The starting design is a nanobody (VHH) set against the strands and neighboring loops of the pilus assembly protein PilZ from Sphingomonadaceae. All structures and binding outcomes here are computed predictions, and none has been measured in an experiment.

Target sequence: MAATLSDDRSEPRDEVHHRSSAMLADERRVTVLIVNLSPSGLMIRSDVAVGAGDWLFIRLPAVGDVRVVVRWALGGRIGCQLERPIPANRYHAVLGAMAG

Starting nanobody: EVQLVESGGGLVQPGGSLTLSCAASGSTSNINAMAWYRQAPGKKRELVAGITRRGFTLYMDSVKGRFTISRDNAKNSVYLQMNSLRAEDTAVYYCAAWQRPSGSLYGPEKYWGQGTLVTVSS

Co-folded model of the target and the binder:
């Protein structure tokens, strides 16, 4: 992925450690590990074969399934951008539910 | 092998509407998801809308409320109804499909159409 050369995730990320369910485009469900989160993005660990431009549905506590676009995948880590940011009035509830 | 053929592109005025169609042919069993992507000149191809076999949908934020994706599983076809078109919607629109071969240990194969041009110009 080379979407922008200066894309440093300008939005702060919160470190988390939360297992969740993801649905792939082929409707297979897999368990993923969410390792960081921001209102607009998340990173997961998984061996699922996805690449930049692919899309997934990921279950988040408090807000339910969110739709994400894969921005990069490397070494079992997958960087995702949410289709729609988590609303500001819900974000801390999501973090609290992940207890981490 | 899956072949995807898009149709329905053309020149339209801002505020107008178009319906894009994409039909899959060839070995079309086990097509799980279909989607529309678009590529404007000088930009990367980006997801516009996707739909799974069971009907779960995803839309890029800028088209939500204006575009509707739908599919006909019996015809292995996907459609994009585009309303309230704007100049920034000008792009080549590509159909994509994901097919999981029976017995595969790998993820689904992704196929692309050749694209159909949509030009929104005043």
């Amino acid at each position: 992925m080379a979407a922008t050369l200066s894309d440093d995730r300008s939005e702060p990320r919160d470190e988390v450690h939360h297992r969740s369910s993801a649905m792939l485009a082929d409707e297979r469900r897999v368990t993923v590990l969410i390792v960081n989160l921001s209102p607009s993005g998340l990173m997961i660990r998984s061996d699922v074969a996805v690449g930049a431009g692919d899309w997934l549905f990921i279950r988040l506590p408090a807000v339910g399934d969110v739709r994400v676009v894969v921005r990069w995948a490397l070494g079992g880590r997958i960087g995702c951008q949410l289709e729609r940011p988590i609303p500001a009035n819900r974000y801390h509830a999501v973090l609290g539910a992940m207890a981490g | 092998e899956v072949q995807l053929v898009e149709s329905g592109g053309g020149l339209v005025q801002p505020g107008g509407s178009l319906t894009l169609s994409c039909a899959a042919s060839g070995s079309t069993s086990n097509i799980n998801a279909m989607a529309w992507y678009r590529q404007a000149p000088g930009k990367k191809r980006e997801l516009v809308a996707g739909i799974t076999r069971r009907g779960f949908t995803l839309y890029m934020d800028s088209v939500k409320g204006r575009f509707t994706i739908s599919r006909d599983n019996a015809k292995n076809s996907v459609y994009l109804q585009m309303n309230s078109l704007r100049a920034e919607d000008t792009a080549v629109y590509y159909c994509a499909a994901w097919q999981r071969p029976s017995g595969s240990l790998y993820g689904p194969e992704k196929y692309w159409g050749q694209g159909t041009l949509v030009t929104v110009s005043s």

Residues are numbered sequentially along each chain, not by an antibody scheme. The binder's Ala33, Leu47, Thr52 and Leu58 gather around target Trp55. Its CDR2 loop hydrogen-bonds to target Glu27, Arg67 and Glu83, while CDR1 and CDR3 rest against target Ala25 and Asp26. Each candidate carries one binder mutation and is compared with the current lead, the best design so far.

Candidate 1 is p.Leu58Ile, in CDR2, where the leucine lies against target Trp55 and Arg67. The mutation is predicted to strengthen binding, and this design becomes the current lead. Isoleucine keeps both contacts and also reaches target Glu83, so branching closer to the backbone may fit this surface better.

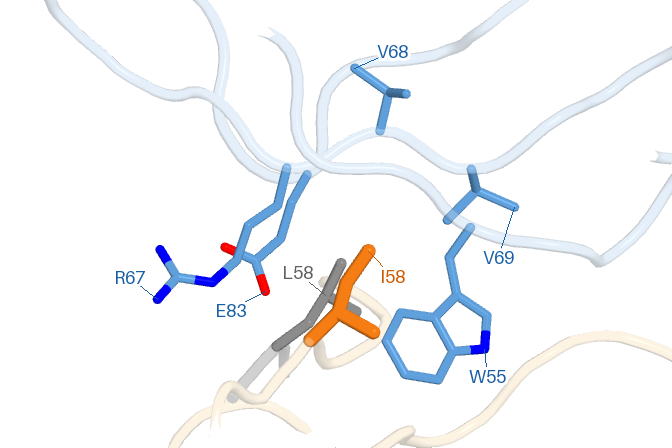
Binder p.Leu58Ile, with the old side chain gray, the new one orange, and target Trp55, Arg67, Val68, Val69 and Glu83 blue. The close-ups each come from a single predicted structure, whose polar contacts are dashed; the text follows the consensus of the predictions, so the two can differ.

In candidate 2, p.Arg54Val replaces a CDR2 arginine that holds target Glu27 through packing, a salt bridge and a backbone hydrogen bond. By the model, it is far less likely to bind. No reliable pose emerges, plausibly because a short, neutral valine cannot pair with the glutamate's negative charge.

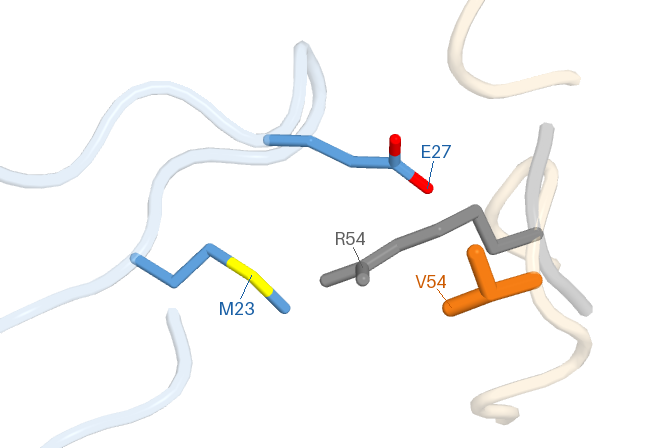
Binder p.Arg54Val with target Met23 and Glu27.

Candidate 3, p.Thr57Asn, alters a CDR2 residue whose backbone hydrogen-bonds to target Arg67. Predicted binding is essentially unchanged, and threonine stays. The bond survives, as it can when the side chain plays no part in it. Elsewhere, binder Lys64 trades its salt bridge with target Glu83 for a bond to that residue's backbone.

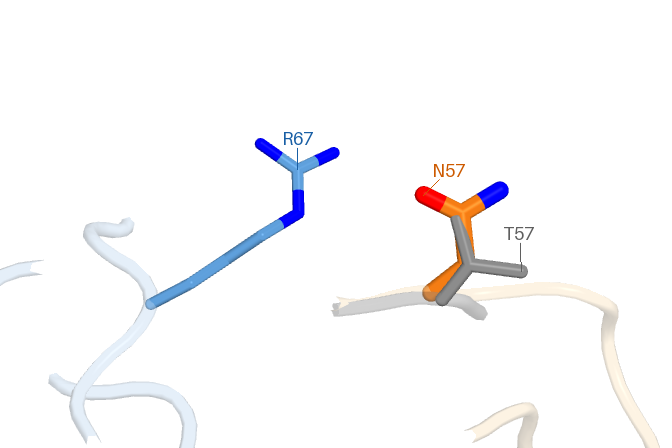
Binder p.Thr57Asn beside target Arg67.

Candidate 4 makes p.Trp98Asn in CDR3, where the tryptophan leans on target Trp55. This is computed to be strongly unfavorable, and the model cannot place the binder with confidence. A small polar amide is probably a poor partner for the target's broad indole ring.

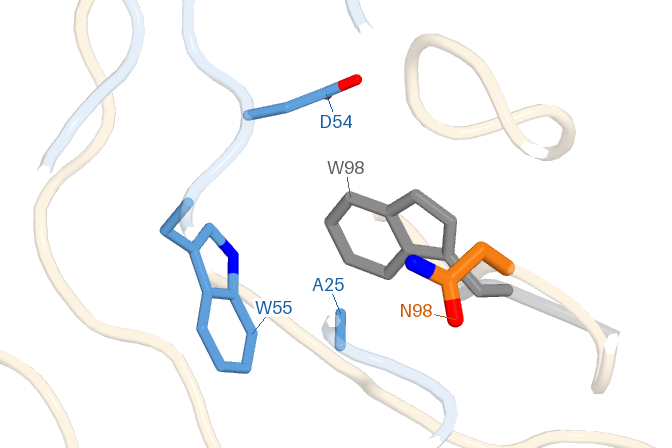
Binder p.Trp98Asn laid onto the earlier design's pose, with target Ala25, Asp54 and Trp55.

With p.Arg53Lys, candidate 5 changes a CDR2 arginine that only grazes target Glu27. It is about as likely to bind as the current lead, by the model, and is not kept. The lysine bonds to that glutamate through its backbone, which suggests that the choice between these two positive side chains matters little.

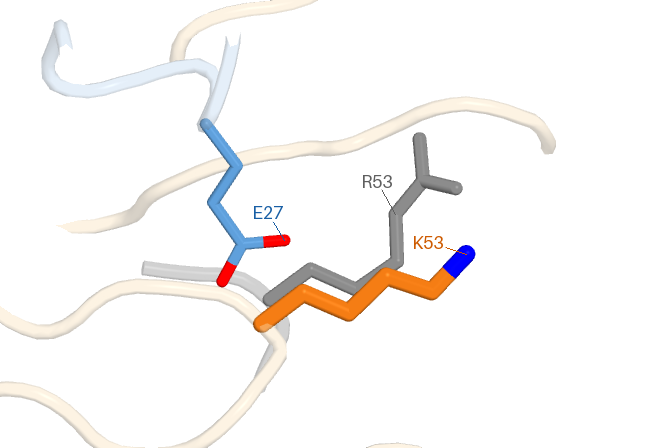
Binder p.Arg53Lys beside target Glu27.

Candidate 6, p.Arg54Glu, returns to the arginine that forms a salt bridge with target Glu27. It is predicted to weaken binding greatly, and no dependable pose results. The mutation would put one acid beside another. Since neutral valine also fares badly, losing the arginine may be enough to explain both results, even without repulsion.

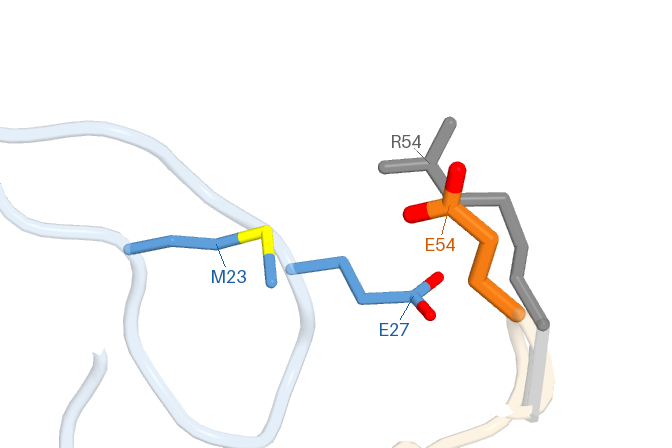
Binder p.Arg54Glu laid onto the earlier design's pose, with target Met23 and Glu27.

Candidate 7, p.Trp98Ile, returns to the CDR3 tryptophan resting on target Trp55. The change is computed to be strongly favorable and joins Ile58 in the current lead. Isoleucine contacts target Ala25 and Asp26 as well as Trp55. Binder Asn32 gains hydrogen bonds to target Glu27 and the Asp26 backbone, while binder Thr52 and Arg54 give up theirs to Glu27. Taken with the asparagine result, this suggests that the site suits a compact hydrophobic residue, which may let CDR1 settle closer to the target.

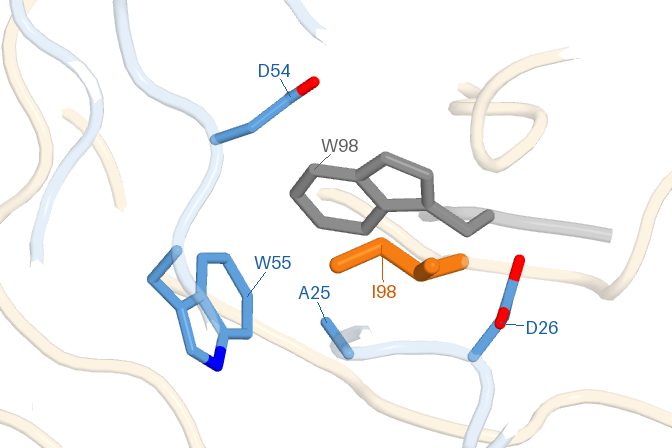
Binder p.Trp98Ile among target Ala25, Asp26, Asp54 and Trp55.

Candidate 8 carries p.Leu105Pro in CDR3. The leucine touches target Asp47 and shares a backbone-to-backbone hydrogen bond with target Ala49. The mutation is predicted to weaken binding, so leucine stays. Proline makes no lasting contact with the target. It lacks an amide hydrogen and restricts the backbone, either of which could undo the pairing.

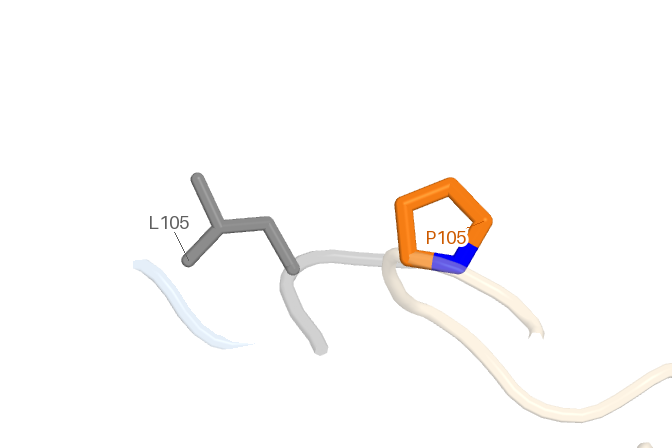
Binder p.Leu105Pro, with the old binder laid onto the new pose and no target residue close enough to draw.

In candidate 9, p.Pro101Val replaces a CDR3 proline that sits against target Arg28. This design is much less likely to bind, by the model. Valine has no consistent target contact, binder Ile98 leaves target Ala25, and binder Asn32 lets go of target Glu27. The proline's rigid ring may hold CDR3 in a shape that supports these other contacts.

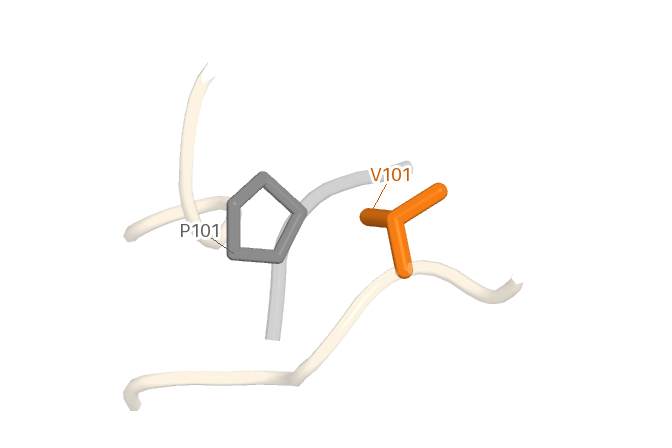
Binder p.Pro101Val, with the old binder laid onto the new pose and no target residue within drawing range.

Candidate 10 is p.Gly50Glu, at a CDR2 glycine in marginal contact with target Trp55. It is computed to be highly unfavorable, leaving the binder's placement uncertain. There is probably little room for a side chain here, and burying a charge beside the indole would add a further cost.

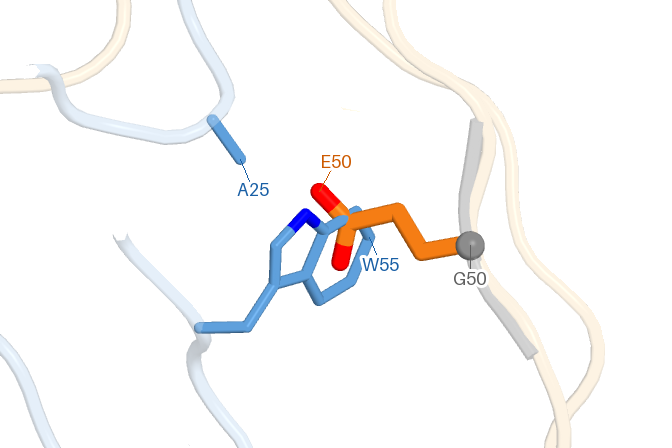
Binder p.Gly50Glu laid onto the earlier design's pose, with target Ala25 and Trp55.

Candidate 11 introduces p.Ala33Ile in CDR1, where the alanine's methyl group meets target Ala25 and Trp55. The mutation is predicted to weaken binding sharply, and the model finds no convincing pose. Both residues are nonpolar, so the likely problem is extra bulk in a space that alanine already fills.

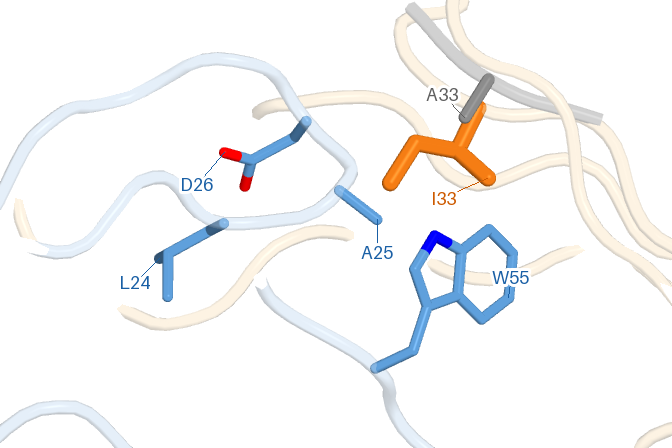
Binder p.Ala33Ile laid onto the earlier design's pose, with target Leu24, Ala25, Asp26 and Trp55.

Candidate 12, p.Gln99Met, changes a CDR3 glutamine that just brushes target Asp26. By the model, it is far less likely to bind. Methionine makes the same faint contact, so the local contacts do not explain the result. The effect may be indirect, since binder Asn32 loses target Glu27 and binder Arg100 no longer rests on target Asp26.

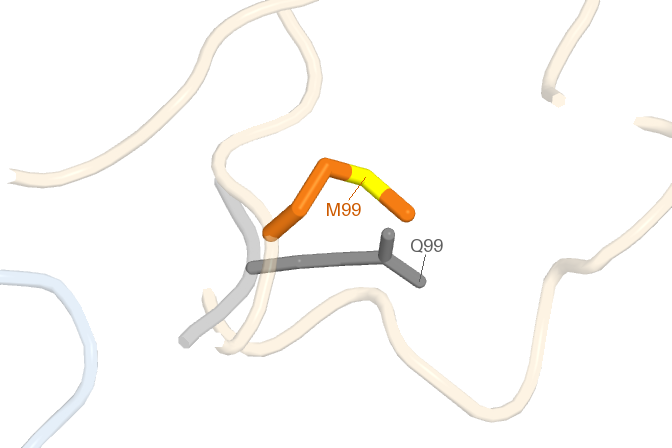
Binder p.Gln99Met, with no target residue near enough to show.

In candidate 13, p.Arg100Gln replaces a CDR3 arginine lying against target Asp26 and Arg28, close to the latter's positive charge. The change is computed to be very unfavorable. Glutamine scarcely reaches either residue, and binder Asn32 again loses target Glu27. The arginine's length and its attraction to the aspartate seem to outweigh any repulsion from the neighboring like charge.

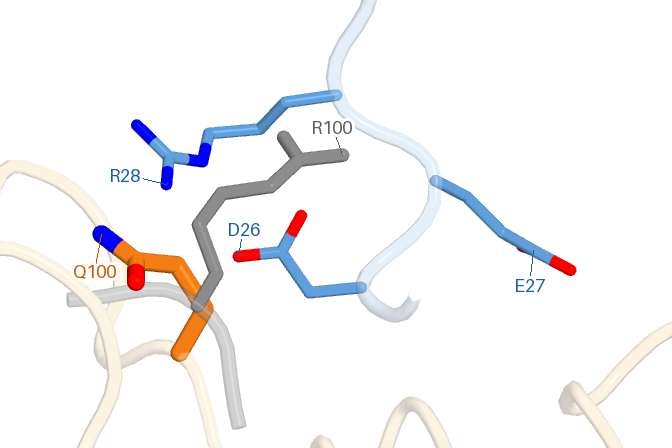
Binder p.Arg100Gln with target Asp26, Glu27 and Arg28.

Candidate 14 makes p.Ile58Val at the CDR2 isoleucine, which now spans target Trp55, Arg67, Val68 and Glu83. It is predicted to weaken binding, and isoleucine stays. Valine keeps target Trp55 and Glu83 but loses Arg67 and Val68. Leucine has isoleucine's size and valine has its branching, so the position appears to benefit from having both.

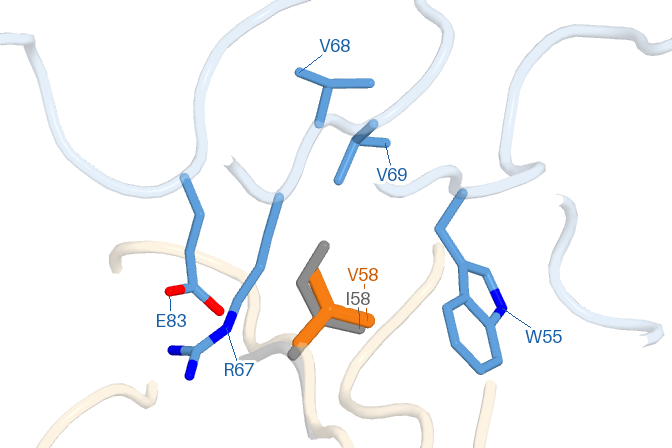
Binder p.Ile58Val among target Trp55, Arg67, Val68, Val69 and Glu83.

Candidate 15 is p.Ser104Asn, at a CDR3 serine whose backbone hydrogen-bonds to target Arg28. It is more likely to bind, by the model, and becomes the current lead. Asparagine keeps the same bond, so any gain seems to arise nearby. Binder Arg100 now bonds to the backbone of target Asp26, and its charge no longer sits close to that of target Arg28, perhaps through a small adjustment of the loop.

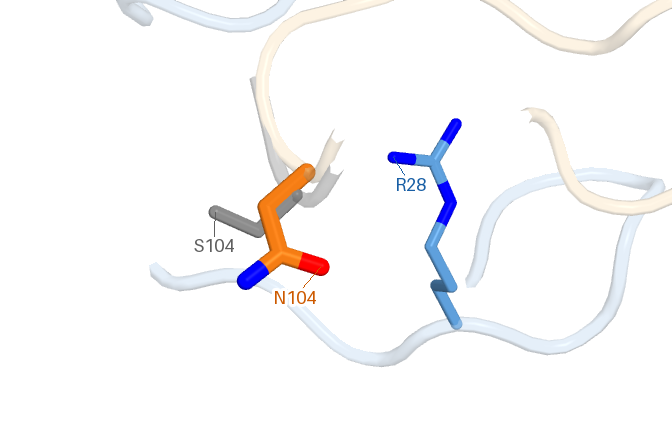
Binder p.Ser104Asn beside target Arg28.

With p.Gly107Val, candidate 16 alters a CDR3 glycine whose backbone pairs with that of target Ala49. This is predicted to weaken binding severely. The hydrogen bond gives way to a glancing contact, and binder Asn32 and Ile98 lose target Glu27 and Ala25, respectively. A branched side chain may prevent the close approach or backbone angles that glycine allows.

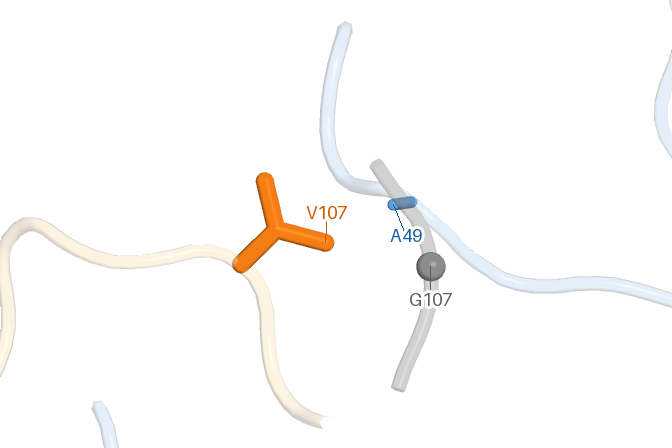
Binder p.Gly107Val near target Ala49, with the old binder laid onto the new pose.

Candidate 17, p.Ala33Tyr, revisits the CDR1 alanine next to target Ala25 and Trp55. It is computed to be strongly unfavorable and yields no trustworthy pose. An aromatic ring fares as poorly as isoleucine, which supports the idea that space here is tight.

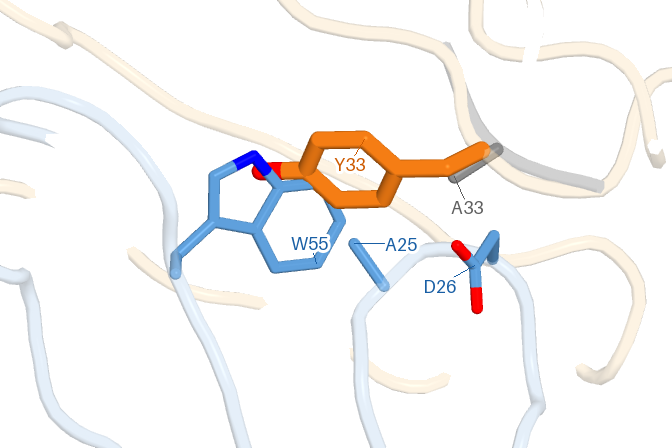
Binder p.Ala33Tyr laid onto the earlier design's pose, with target Ala25, Asp26 and Trp55.

Candidate 18 carries p.Asn32Gly in CDR1. The asparagine rests on target Asp26 and Glu27 and hydrogen-bonds to the latter. This design is less likely to bind, by the model, and is set aside. Glycine only skims target Ala25 and Asp26. Binder Thr52 and Arg54 regain their bonds to target Glu27, but apparently cannot make up for the missing amide and the looser hold of binder Ile98 and Arg100 on target Asp26.

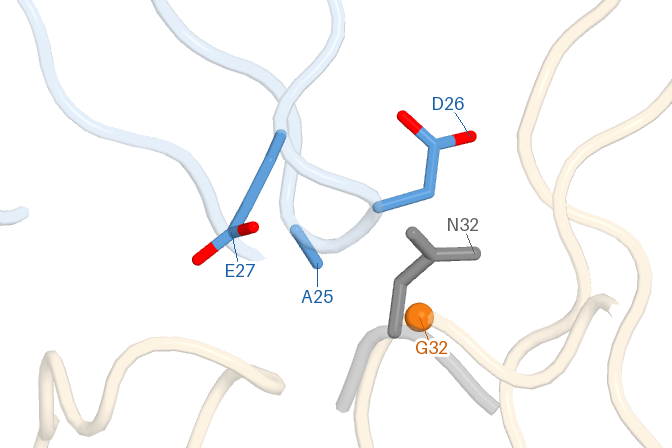
Binder p.Asn32Gly with target Ala25, Asp26 and Glu27.

The best design overall is candidate 15, p.Leu58Ile/p.Trp98Ile/p.Ser104Asn. By the model, it is far more likely to bind than the starting nanobody, and its interface is predicted with confidence.

Final sequence: EVQLVESGGGLVQPGGSLTLSCAASGSTSNINAMAWYRQAPGKKRELVAGITRRGFTIYMDSVKGRFTISRDNAKNSVYLQMNSLRAEDTAVYYCAAIQRPSGNLYGPEKYWGQGTLVTVSS

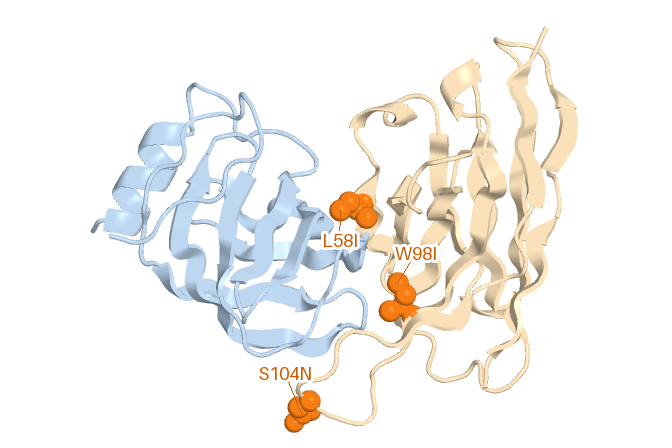
The whole final complex, with the target pale blue, the binder pale orange and the side chains that differ from the start as orange spheres.

The predictions favor a binder that surrounds target Trp55 and Ala25 with closely fitted, mostly nonpolar side chains. Isoleucine is the best of the residues tried at binder positions 98 and 58, with the larger gain at 98. Binder Ala33 and Gly50 are best left small.

Along target Asp26, Glu27 and Arg28, the predictions favor hydrogen bonds from the binder's Asn32 and its long, positive Arg100, supported by Gln99, Pro101 and Asn104 in CDR3. The bond from binder Asn32 to target Glu27 disappears in many unfavorable candidates, so it is worth watching even when a mutation lies elsewhere. Binder Leu105 and Gly107 need backbones free to pair with target Ala49. Arginine is also preferred at binder position 54, although it is tested only before p.Trp98Ile and is not among the final design's contacts.

The binder changes to avoid, by these predictions, are added bulk at 33 or 107, glutamate at 50, a small polar residue at 98, shorter side chains at 32, 58 or 100, and mutations likely to reshape CDR3, such as removing the proline at 101 or adding one at 105.